# Reading a proline-lined binding site, one replacement at a time

The most distinctive feature of this site is a tryptophan beside a run of proline-rich loops. It gives a binder a broad aromatic surface to cover, with acidic and basic residues close by. The target is a YbhB/YbcL family Raf kinase inhibitor-like protein, and the binder is a small designed protein of two helices and a four-stranded sheet.

Target sequence: MTLELKSAAFTPGSDIPKKFTCDGPDVSPALSWSELPANTQSISLIMDDPDAPAGTWVHWVLYDLPATMRELPENVPKDRELKNSARQGSNDFGRIGYGGPCPPPGRAHRYFFKLYALDAKTNLGPGATKAELERAMKGHILAQGELMGRYKR

Starting binder sequence: QEELLKEALKVLKKLVGDDIEILKKKLMKNDDGDIVAIFFYYNKKTKEKYMMMLYLYDGKWYEYLYPAPLTEKQFERYKKMFGI

Backbone model:
Amino acid sequence: MTLELKSAAFTPGSDIPKKFTCDGPDVSPALSWSELPANTQSISLIMDDPDAPAGTWVHWVLYDLPATMRELPENVPKDRELKNSARQGSNDFGRIGYGGPCPPPGRAHRYFFKLYALDAKTNLGPGATKAELERAMKGHILAQGELMGRYKR
Amino acid sequence: QEELLKEALKVLKKLVGDDIEILKKKLMKNDDGDIVAIFFYYNKKTKEKYMMMLYLYDGKWYEYLYPAPLTEKQFERYKKMFGI
């Protein structure tokens, strides 16, 4: 099942504003999504860049969001645990939470925000990697969606 | 490839100083023609391990990944990621 994932900050396929990148305050953009399947128990999000010169680069790992949520605000705190009990993992910068686009000079990179509606909570502690989250999601994905934005410096 | 790594190593030392020990190094070239030099090094002053990625663009090397101290888990993860 496919979810619609969008941001008020940019249209699909367009440039991600500097605000959400290493050339600005580097805060996460606001996101919103379509209605989830009724049996959804948690929501996970992965943001990554497949165009990175050394292979796919993970920018954001977020999991165990409450199933009742339809949106994330701008500037999700870069904490291991959020007030809503959601948890954030390690990105490929070696940090917790969101790390925005920061490509080397040259061509634009594509940044994919991927949202997953799960039939269970992951039960992962804070600091999980993309690989650990993907392993925990295997066999539990009810629906998913993606939003792509571009950025170049 | 050996010459490019030697060039990149000079840039690394310019950025982080000479008091380092190179633990691993690799030059990567992807399908789009990007050239990246990856260094894992030990800083003798801080006594910590780091990773540096340098990207070659228009004849010049750019710091692409900001170096930060690595935990042992991060060090092993990056080694697997880059096949080192």
């Amino acid at each position: 099942m496919t979810l619609e994932l969008k941001s008020a900050a940019f249209t699909p396929g367009s440039d991600i504003p500097k605000k959400f990148t290493c050339d600005g305050p580097d805060v996460s953009p606001a996101l919103s999504w379509s209605e989830l399947p009724a049996n959804t128990q948690s929501i996970s999000l992965i943001m990554d860049d497949p165009d990175a010169p050394a292979g796919t680069w993970v920018h954001w790992v977020l999991y165990d969001l409450p199933a009742t949520m339809r949106e994330l605000p701008e500037n999700v705190p870069k904490d291991r645990e959020l007030k809503n009990s959601a948890r954030q993992g390690s990105n490929d910068f070696g940090r917790i939470g969101y790390g925005g686009p920061c490509p080397p000079p040259g061509r634009a990179h594509r940044y994919f925000f991927k949202l997953y509606a799960l039939d269970a909570k992951t039960n992962l502690g804070p600091g999980a990697t993309k690989a650990e989250l993907e392993r925990a999601m295997k066999g539990h994905i009810l629906a998913q969606g993606e939003l792509m934005g571009r950025y170049k410096r | 490839q050996e010459e490019l790594l030697k060039e990149a190593l000079k840039v690394l030392k310019k950025l982080v100083g000479d008091d380092i020990e190179i633990l691993k190094k690799k030059l990567m070239k992807n399908d789009d023609g990007d050239i990246v030099a990856i260094f894992f090094y030990y800083n003798k002053k801080t006594k910590e391990k780091y990773m540096m990625m340098l990207y070659l663009y228009d004849g010049k090397w750019y710091e692409y990944l900001y170096p930060a101290p690595l935990t042992e888990k991060q060090f092993e993860r990056y080694k697997k990621m880059f096949g080192i």

The tryptophan is Trp57 of the target. In the starting model, the binder's strands lay against the target's Pro53 and its Pro103 to Pro105 stretch, while helix 2 ran past Asp92. Every structure here is a model, and every binding effect is a computed prediction, not a measurement. Each variant was compared with the best design so far, called the template. A variant predicted to be stronger became the new template, and any other was set aside.

## Around Trp57, Asp92 and Pro53

The first variant carried three replacements, I38V, L65M and F82L. By the model's reckoning it was a much weaker binder than the template. Leu65, on strand 4, had packed against the target's Trp57 and Phe93, and Phe82, on helix 2, against Ala54. Ile38 had made only slight contact. The variant gave no dependable complex, so its new contacts cannot be read, and the loss cannot be assigned to any one replacement.

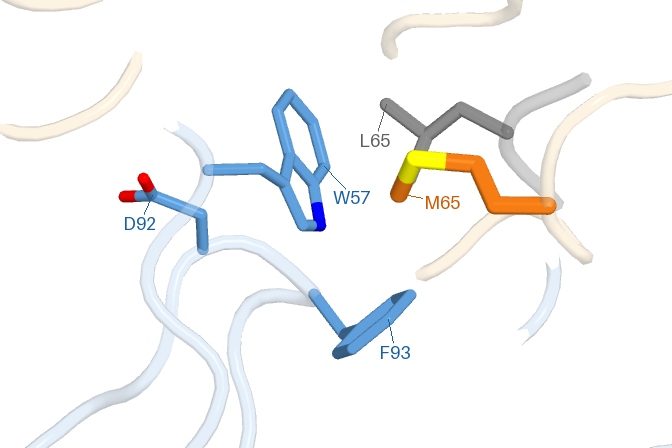
Close-up of L65M near the target's Trp57, Asp92 and Phe93, with the old side chain in gray, the new one in orange and the target's residues in blue. Only one of the repeated predictions is pictured each time, with dashes for its possible hydrogen bonds; only those that persist from model to model count as bonds in the text.

The next variant changed helix 2 alone, with Y78H. Measured against the template, it was predicted to lower affinity for the target by a wide margin. Tyr78's side chain had hydrogen-bonded to the backbone of the target's Asp92. Histidine is smaller and its ring has a different polarity, so it probably could not take over that role, though no reliable pose was available to confirm this.

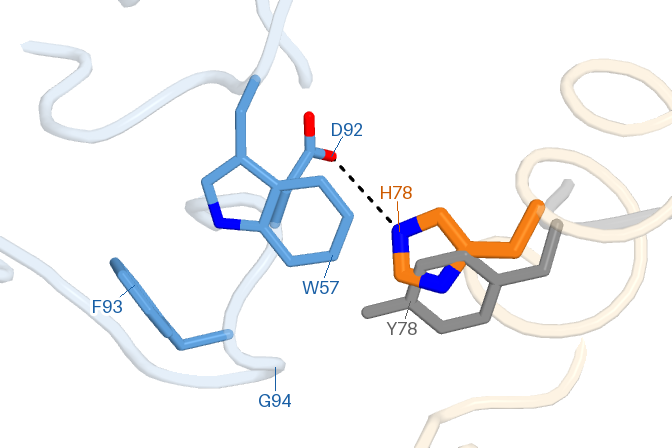
Close-up of Y78H beside the target's Trp57, Asp92, Phe93 and Gly94.

On strand 1, the replacement was N30H. With it, the binder was predicted to bind the target far less readily. Asn30's side chain had hydrogen-bonded to the backbone of the target's Pro53. A bulkier ring in place of a compact amide may have disturbed that contact, but again the model settled on no trustworthy arrangement.

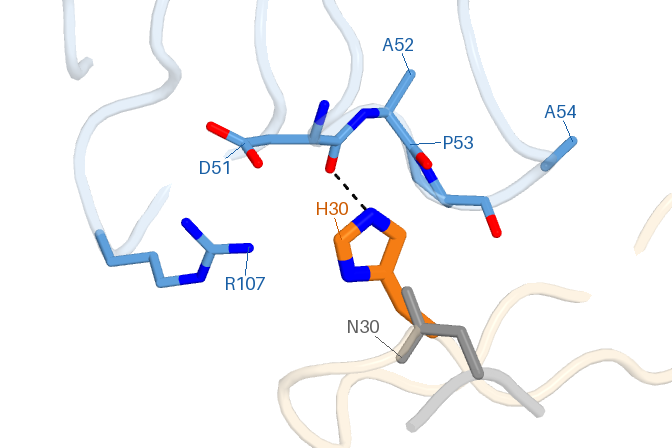
Close-up of N30H near the target's Asp51, Ala52, Pro53, Ala54 and Arg107.

Another variant paired Q1N with Y78L. With both replacements, the complex was expected to form much less readily than the template's. Gln1, in the loop at the start of the chain, had no steady contact with the target, whereas Tyr78 had its hydrogen bond to Asp92's backbone. Leucine cannot make a side-chain hydrogen bond, which may have contributed, but the pair was not separated and the pose was unreliable.

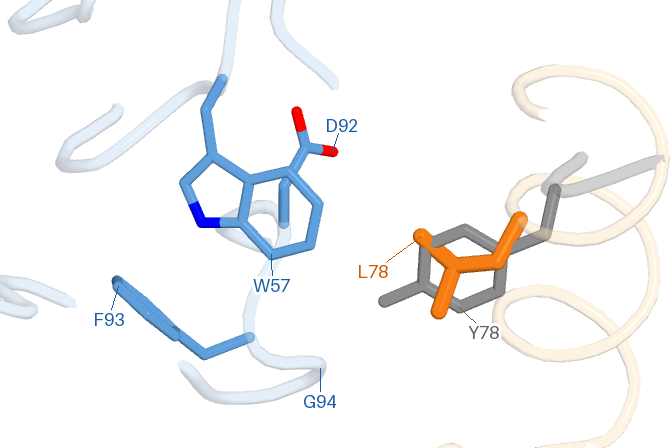
Close-up of Y78L beside the target's Trp57, Asp92, Phe93 and Gly94.

## From the Pro105 turn to helix 2

Y57Q, on strand 3, was tried alone. The takeaway was that predicted binding deteriorated badly. Tyr57 had packed on the target's Pro105 and Gly106. Glutamine has no aromatic ring to lay against a proline, which probably explains the loss, although the new contacts could not be modelled with confidence.

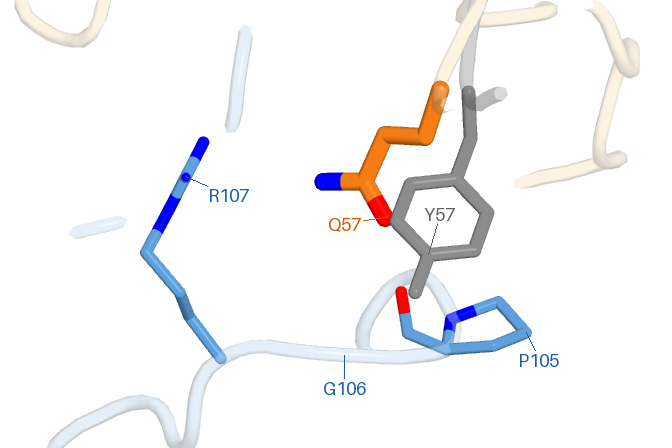
Close-up of Y57Q near the target's Pro105, Gly106 and Arg107.

Y62W, R77A and F82Y then altered the binder together, and its predicted grip on the target was greatly loosened. Tyr62, on strand 4, had packed on Pro105. On helix 2, Arg77 had formed a salt bridge with Asp92, and Phe82 had packed on Ala54. Alanine carries no charge to answer Asp92, a plausible part of the loss, but the three were never separated and no clear pose emerged.

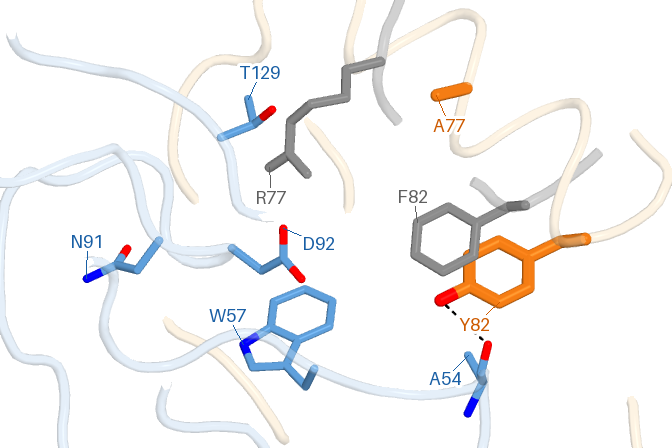
Close-up of F82Y and R77A near the target's Ala54, Trp57, Asn91, Asp92 and Thr129.

The next variant combined D31K, P67T and M81K. By the model's reckoning it was a far stronger binder than the template. On helix 2, Met81 had packed on Asp92. Lys81 instead formed a salt bridge with Asp92, hydrogen-bonded to the backbone of Thr56 and packed on Trp57. Thr67, in a loop, now packed on Phe93, and the backbone of neighboring Ala68 hydrogen-bonded to Phe93's. Lys31 made no steady contact. A positive charge beside Asp92 is an appealing explanation, but the gain belongs to the set. All three replacements were carried into the template.

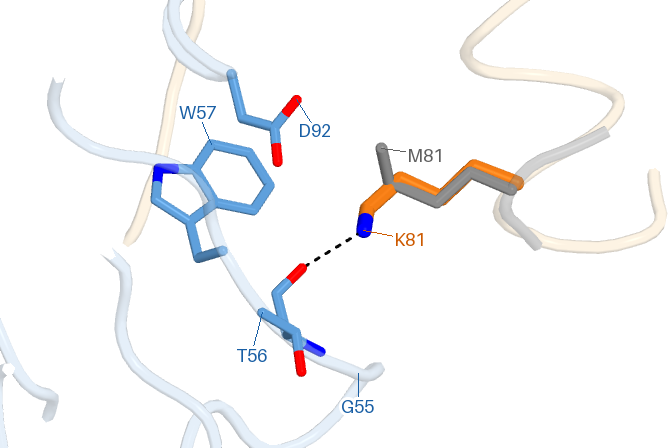
Close-up of M81K near the target's Gly55, Thr56, Trp57 and Asp92.

## Pro53 and Arg107, facing strands 1 and 2

N30D was tested alone. With the template as the baseline, it was predicted to lower affinity for the target sharply. Asp30 packed on the target's Pro53, but the hydrogen bond to Pro53's backbone was gone. The binder's Asp34 and Tyr55 also left Pro53, while Met28 and Met53 moved onto it. The two side chains are similar in size, so the new negative charge is the likeliest cause.

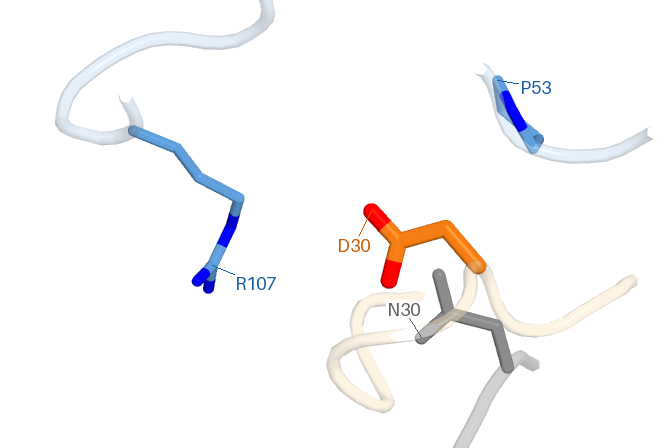
Close-up of N30D with the old binder laid onto the new pose, near the target's Pro53 and Arg107.

With D34N and Y78L together, the binder was predicted to bind the target far less readily. Asp34, on strand 2, had packed on Pro53 and formed a salt bridge with Arg107, and Asn34 kept neither contact. Leu78 shifted from Asp92 to Trp57, giving up hydrogen bonds to the backbones of Asp92 and Gly94. Neutral asparagine cannot pair with Arg107's charge, a probable contributor, but the pair leaves the shares unresolved.

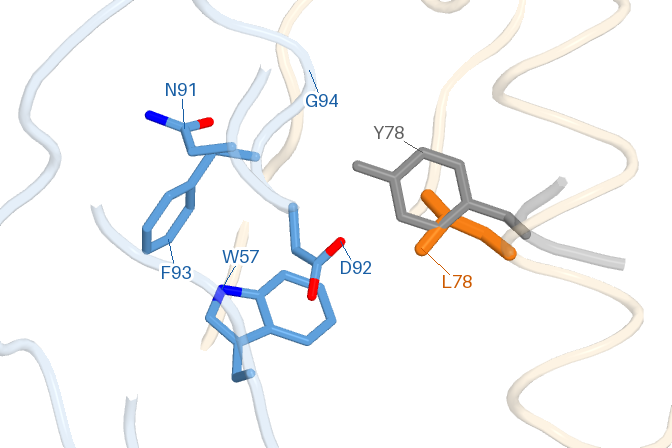
Close-up of Y78L near the target's Trp57, Asn91, Asp92, Phe93 and Gly94.

## Phe93 and the neighboring loops

L65I and Q74D came next. With both in place, the complex was expected to form more readily than the template's. Ile65 kept Leu65's packing on the target's Trp57 and Phe93, as suits a greasy side chain of the same size. On helix 2, position 74 stayed at the fringe of Ser90 and Gly94. Tyr66's backbone gained a hydrogen bond to Arg95, while Met51 left Trp57. These contacts do not show which replacement helped. Both entered the template.

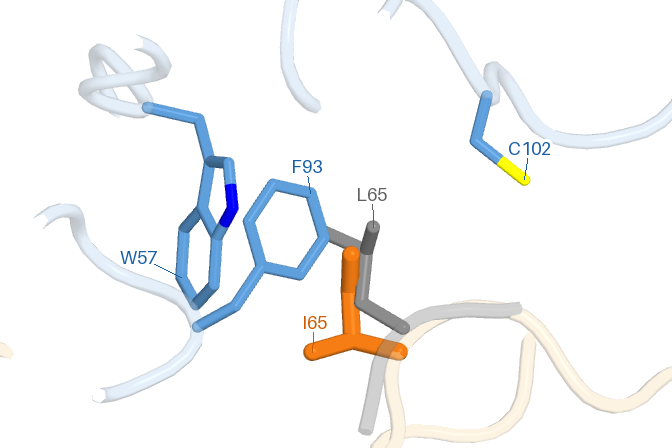
Close-up of L65I near the target's Trp57, Phe93 and Cys102.

T46E changed a loop residue. The takeaway was that predicted binding held about steady. Neither threonine nor glutamate made steady contact with the target, which fits the small effect.

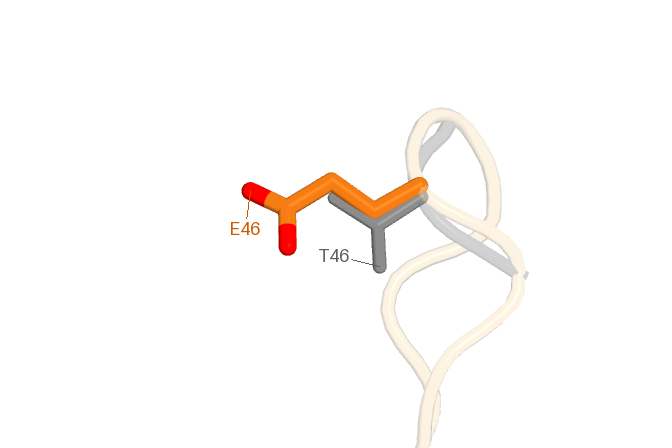
Close-up of T46E, with no target residue close enough to be drawn.

N30D and Y78L then altered the binder together, and its predicted grip on the target was loosened. Asp30 again packed on Pro53 without the hydrogen bond, and Asp34 and Tyr55 left that proline. Leu78 packed on Trp57 and Asp92 but lost tyrosine's hydrogen bond to Asp92's backbone. Lys31 gained a salt bridge with the target's Asp51, which evidently did not make up the difference.

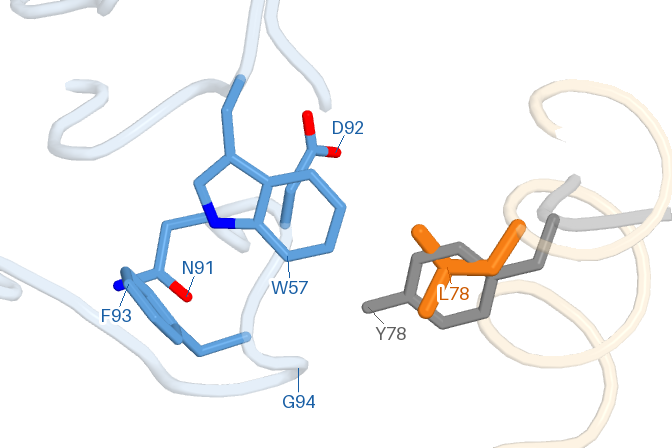
Close-up of Y78L near the target's Trp57, Asn91, Asp92, Phe93 and Gly94.

## Pro53 and Arg107 again

The following variant joined A8G to N30D. By the model's reckoning it was a much weaker binder than the template. Ala8, on helix 1, had touched nothing on the target, and neither did Gly8. Asp30 lost the hydrogen bond to Pro53's backbone, and Asp34 lost both Pro53 and its salt bridge with Arg107. Extra negative charge at position 30 may have unsettled this corner, though glycine might also have loosened the helix.

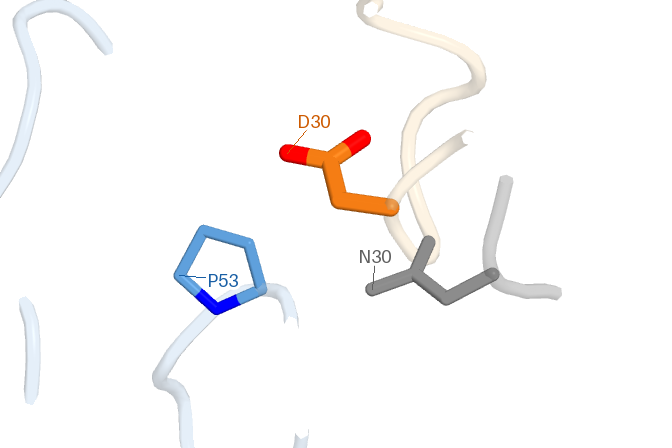
Close-up of N30D near the target's Pro53.

V11L and D34N were combined next. Relative to the template, they were predicted to lower affinity for the target greatly. Position 11, on helix 1, made no steady contact before or after. Asn34 lost the packing on Pro53 and the salt bridge with Arg107, and Asn30's hydrogen bond to Pro53 disappeared too. Losing the charge opposite Arg107 is a reasonable explanation, but V11L was not ruled out.

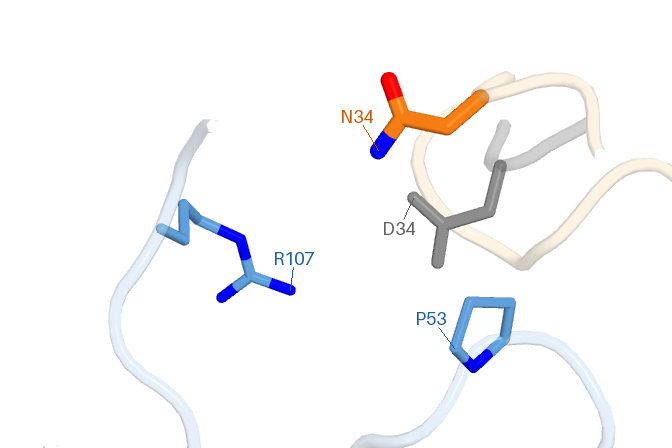
Close-up of D34N near the target's Pro53 and Arg107.

## Helix 2 over Asp92

Y78L was now tried by itself. With it, the binder was predicted to bind the target more readily than the template. Leu78 only grazed the target's Asp92 and gave up tyrosine's hydrogen bond to that residue's backbone. Nearby, Asp74 hydrogen-bonded to Ser90, Arg77 to the backbone of Asn91, and Ala68 packed on Arg95. The smaller side chain may have let these neighbors settle closer. Since Y78L helped here, the loss seen when it joined N30D in the same template points to N30D. Leu78 was carried forward.

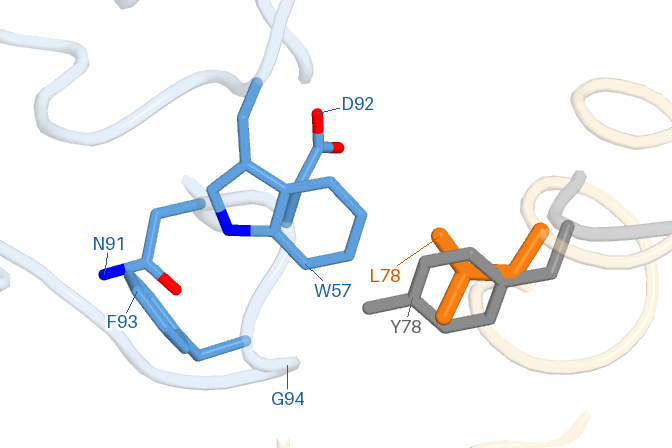
Close-up of Y78L near the target's Trp57, Asn91, Asp92, Phe93 and Gly94.

## The strands over Pro53 and Pro104

With N30D, V36A and T71N, the complex was expected to form less readily than the template's. Asp30 kept only packing on Pro53, and Ala36, on strand 2, lost valine's contact with the same proline. Asp34 also lost its salt bridge with Arg107. Alanine is smaller than valine and covers less, but its share cannot be separated from that of N30D. Position 71, in a loop, made no steady contact.

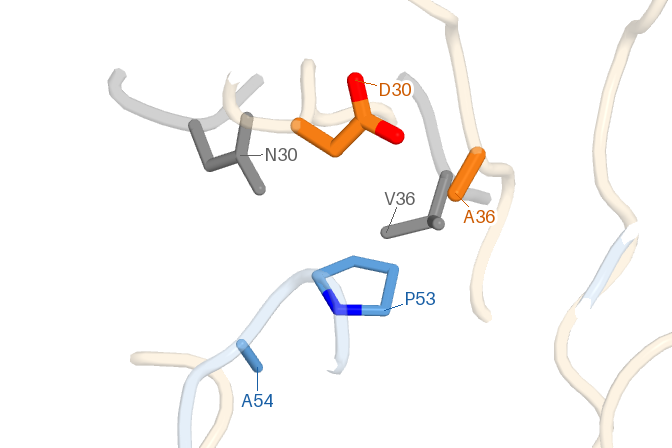
Close-up of N30D and V36A near the target's Pro53 and Ala54.

L5Y, N30D and I84L formed another set, and the takeaway was that predicted binding deteriorated. Positions 5 and 84 had no steady contact with the target before or after. Asp30 once more lost the hydrogen bond to Pro53's backbone, the likeliest reason given its earlier solo test. Lys31 again gained a salt bridge with Asp51, without rescuing the variant.

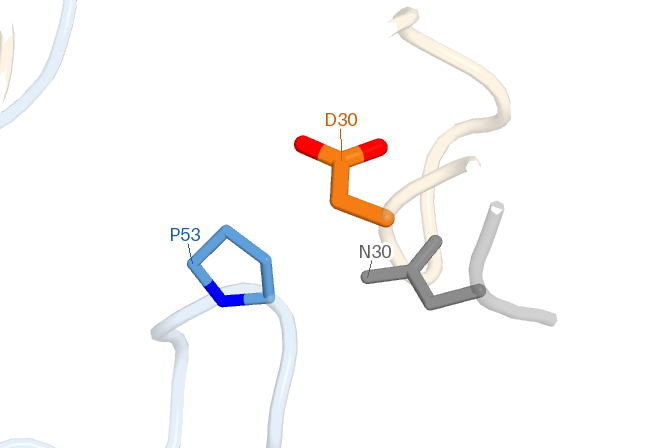
Close-up of N30D near the target's Pro53.

A8G, M28V and D58E altered the binder next, and its predicted grip on the target was kept about as it was. Val28, on strand 1, packed on the target's Ala54 as Met28 had, so a smaller greasy side chain seemed sufficient. Positions 8 and 58 made no steady contact.

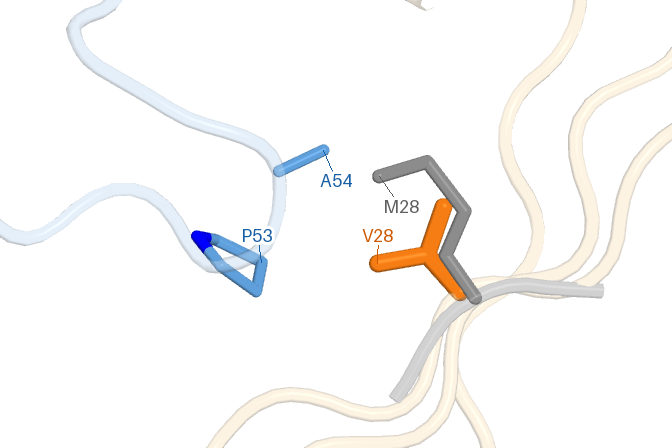
Close-up of M28V near the target's Pro53 and Ala54.

The last variant combined N30E, Y57D and Y64F. By the model's reckoning it was a far weaker binder than the template. Glu30 packed on Pro53 without the hydrogen bond. Asp57 lost tyrosine's packing on Pro105 and Gly106, and Phe64, on strand 4, kept Pro104 but not Pro53 or Pro103. Trading an aromatic ring for a charge beside proline was probably costly, though the three effects remain tangled.

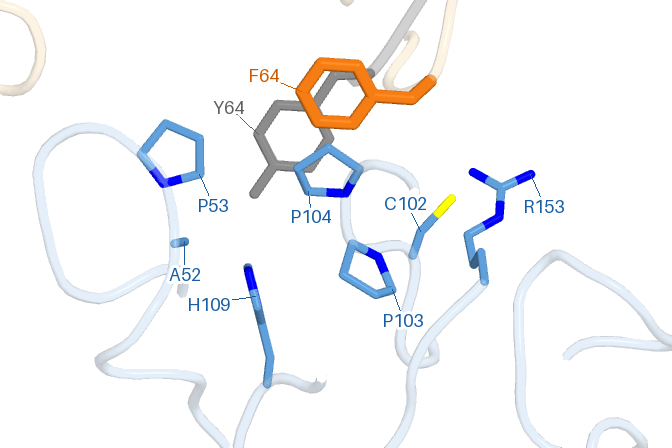
Close-up of Y64F near the target's Ala52, Pro53, Cys102, Pro103, Pro104, His109 and Arg153.

The best design overall was therefore the Y78L variant, which also carried D31K, P67T, M81K, L65I and Q74D. It was predicted to bind far better than the starting design.

Final binder sequence: QEELLKEALKVLKKLVGDDIEILKKKLMKNKDGDIVAIFFYYNKKTKEKYMMMLYLYDGKWYEYIYTAPLTEKDFERLKKKFGI

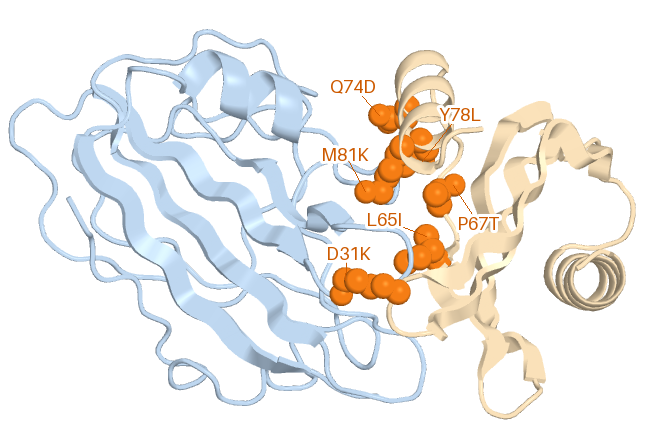
The whole final complex, with the target in pale blue, the binder in pale orange and the side chains that differ from the start as orange spheres.

## What this target wants from a binder

The predictions favor a compact, neutral asparagine at binder position 30, where it can hydrogen-bond to the backbone of the target's Pro53. Aspartate was predicted to hurt when tested alone and in every combination, histidine failed alone, and glutamate failed within a set. Position 34 appears to want a negative charge for Arg107, though asparagine was tried there only alongside other replacements.

Along the target's prolines, the predictions favor aromatic side chains at positions 55, 57, 62 and 64. The clearest support is at 57, where glutamine alone was costly. Position 28 needs only a modest greasy contact with Ala54.

On helix 2, positive side chains at 77 and 81 suit the surroundings of Asp92, and Lys81 also reaches Thr56 and Trp57. A greasy residue at 65 covers Trp57 and Phe93, with isoleucine accepted and methionine doubtful. Leucine at 78 was favored alone in the later template, but it had failed in earlier combinations, so its value may depend on its neighbors.

The things to avoid are added negative charge against Pro53, loss of the aromatic ring at 57 and, more tentatively, loss of the charge facing Arg107. Changes away from the interface, such as T46E, are likely to matter little.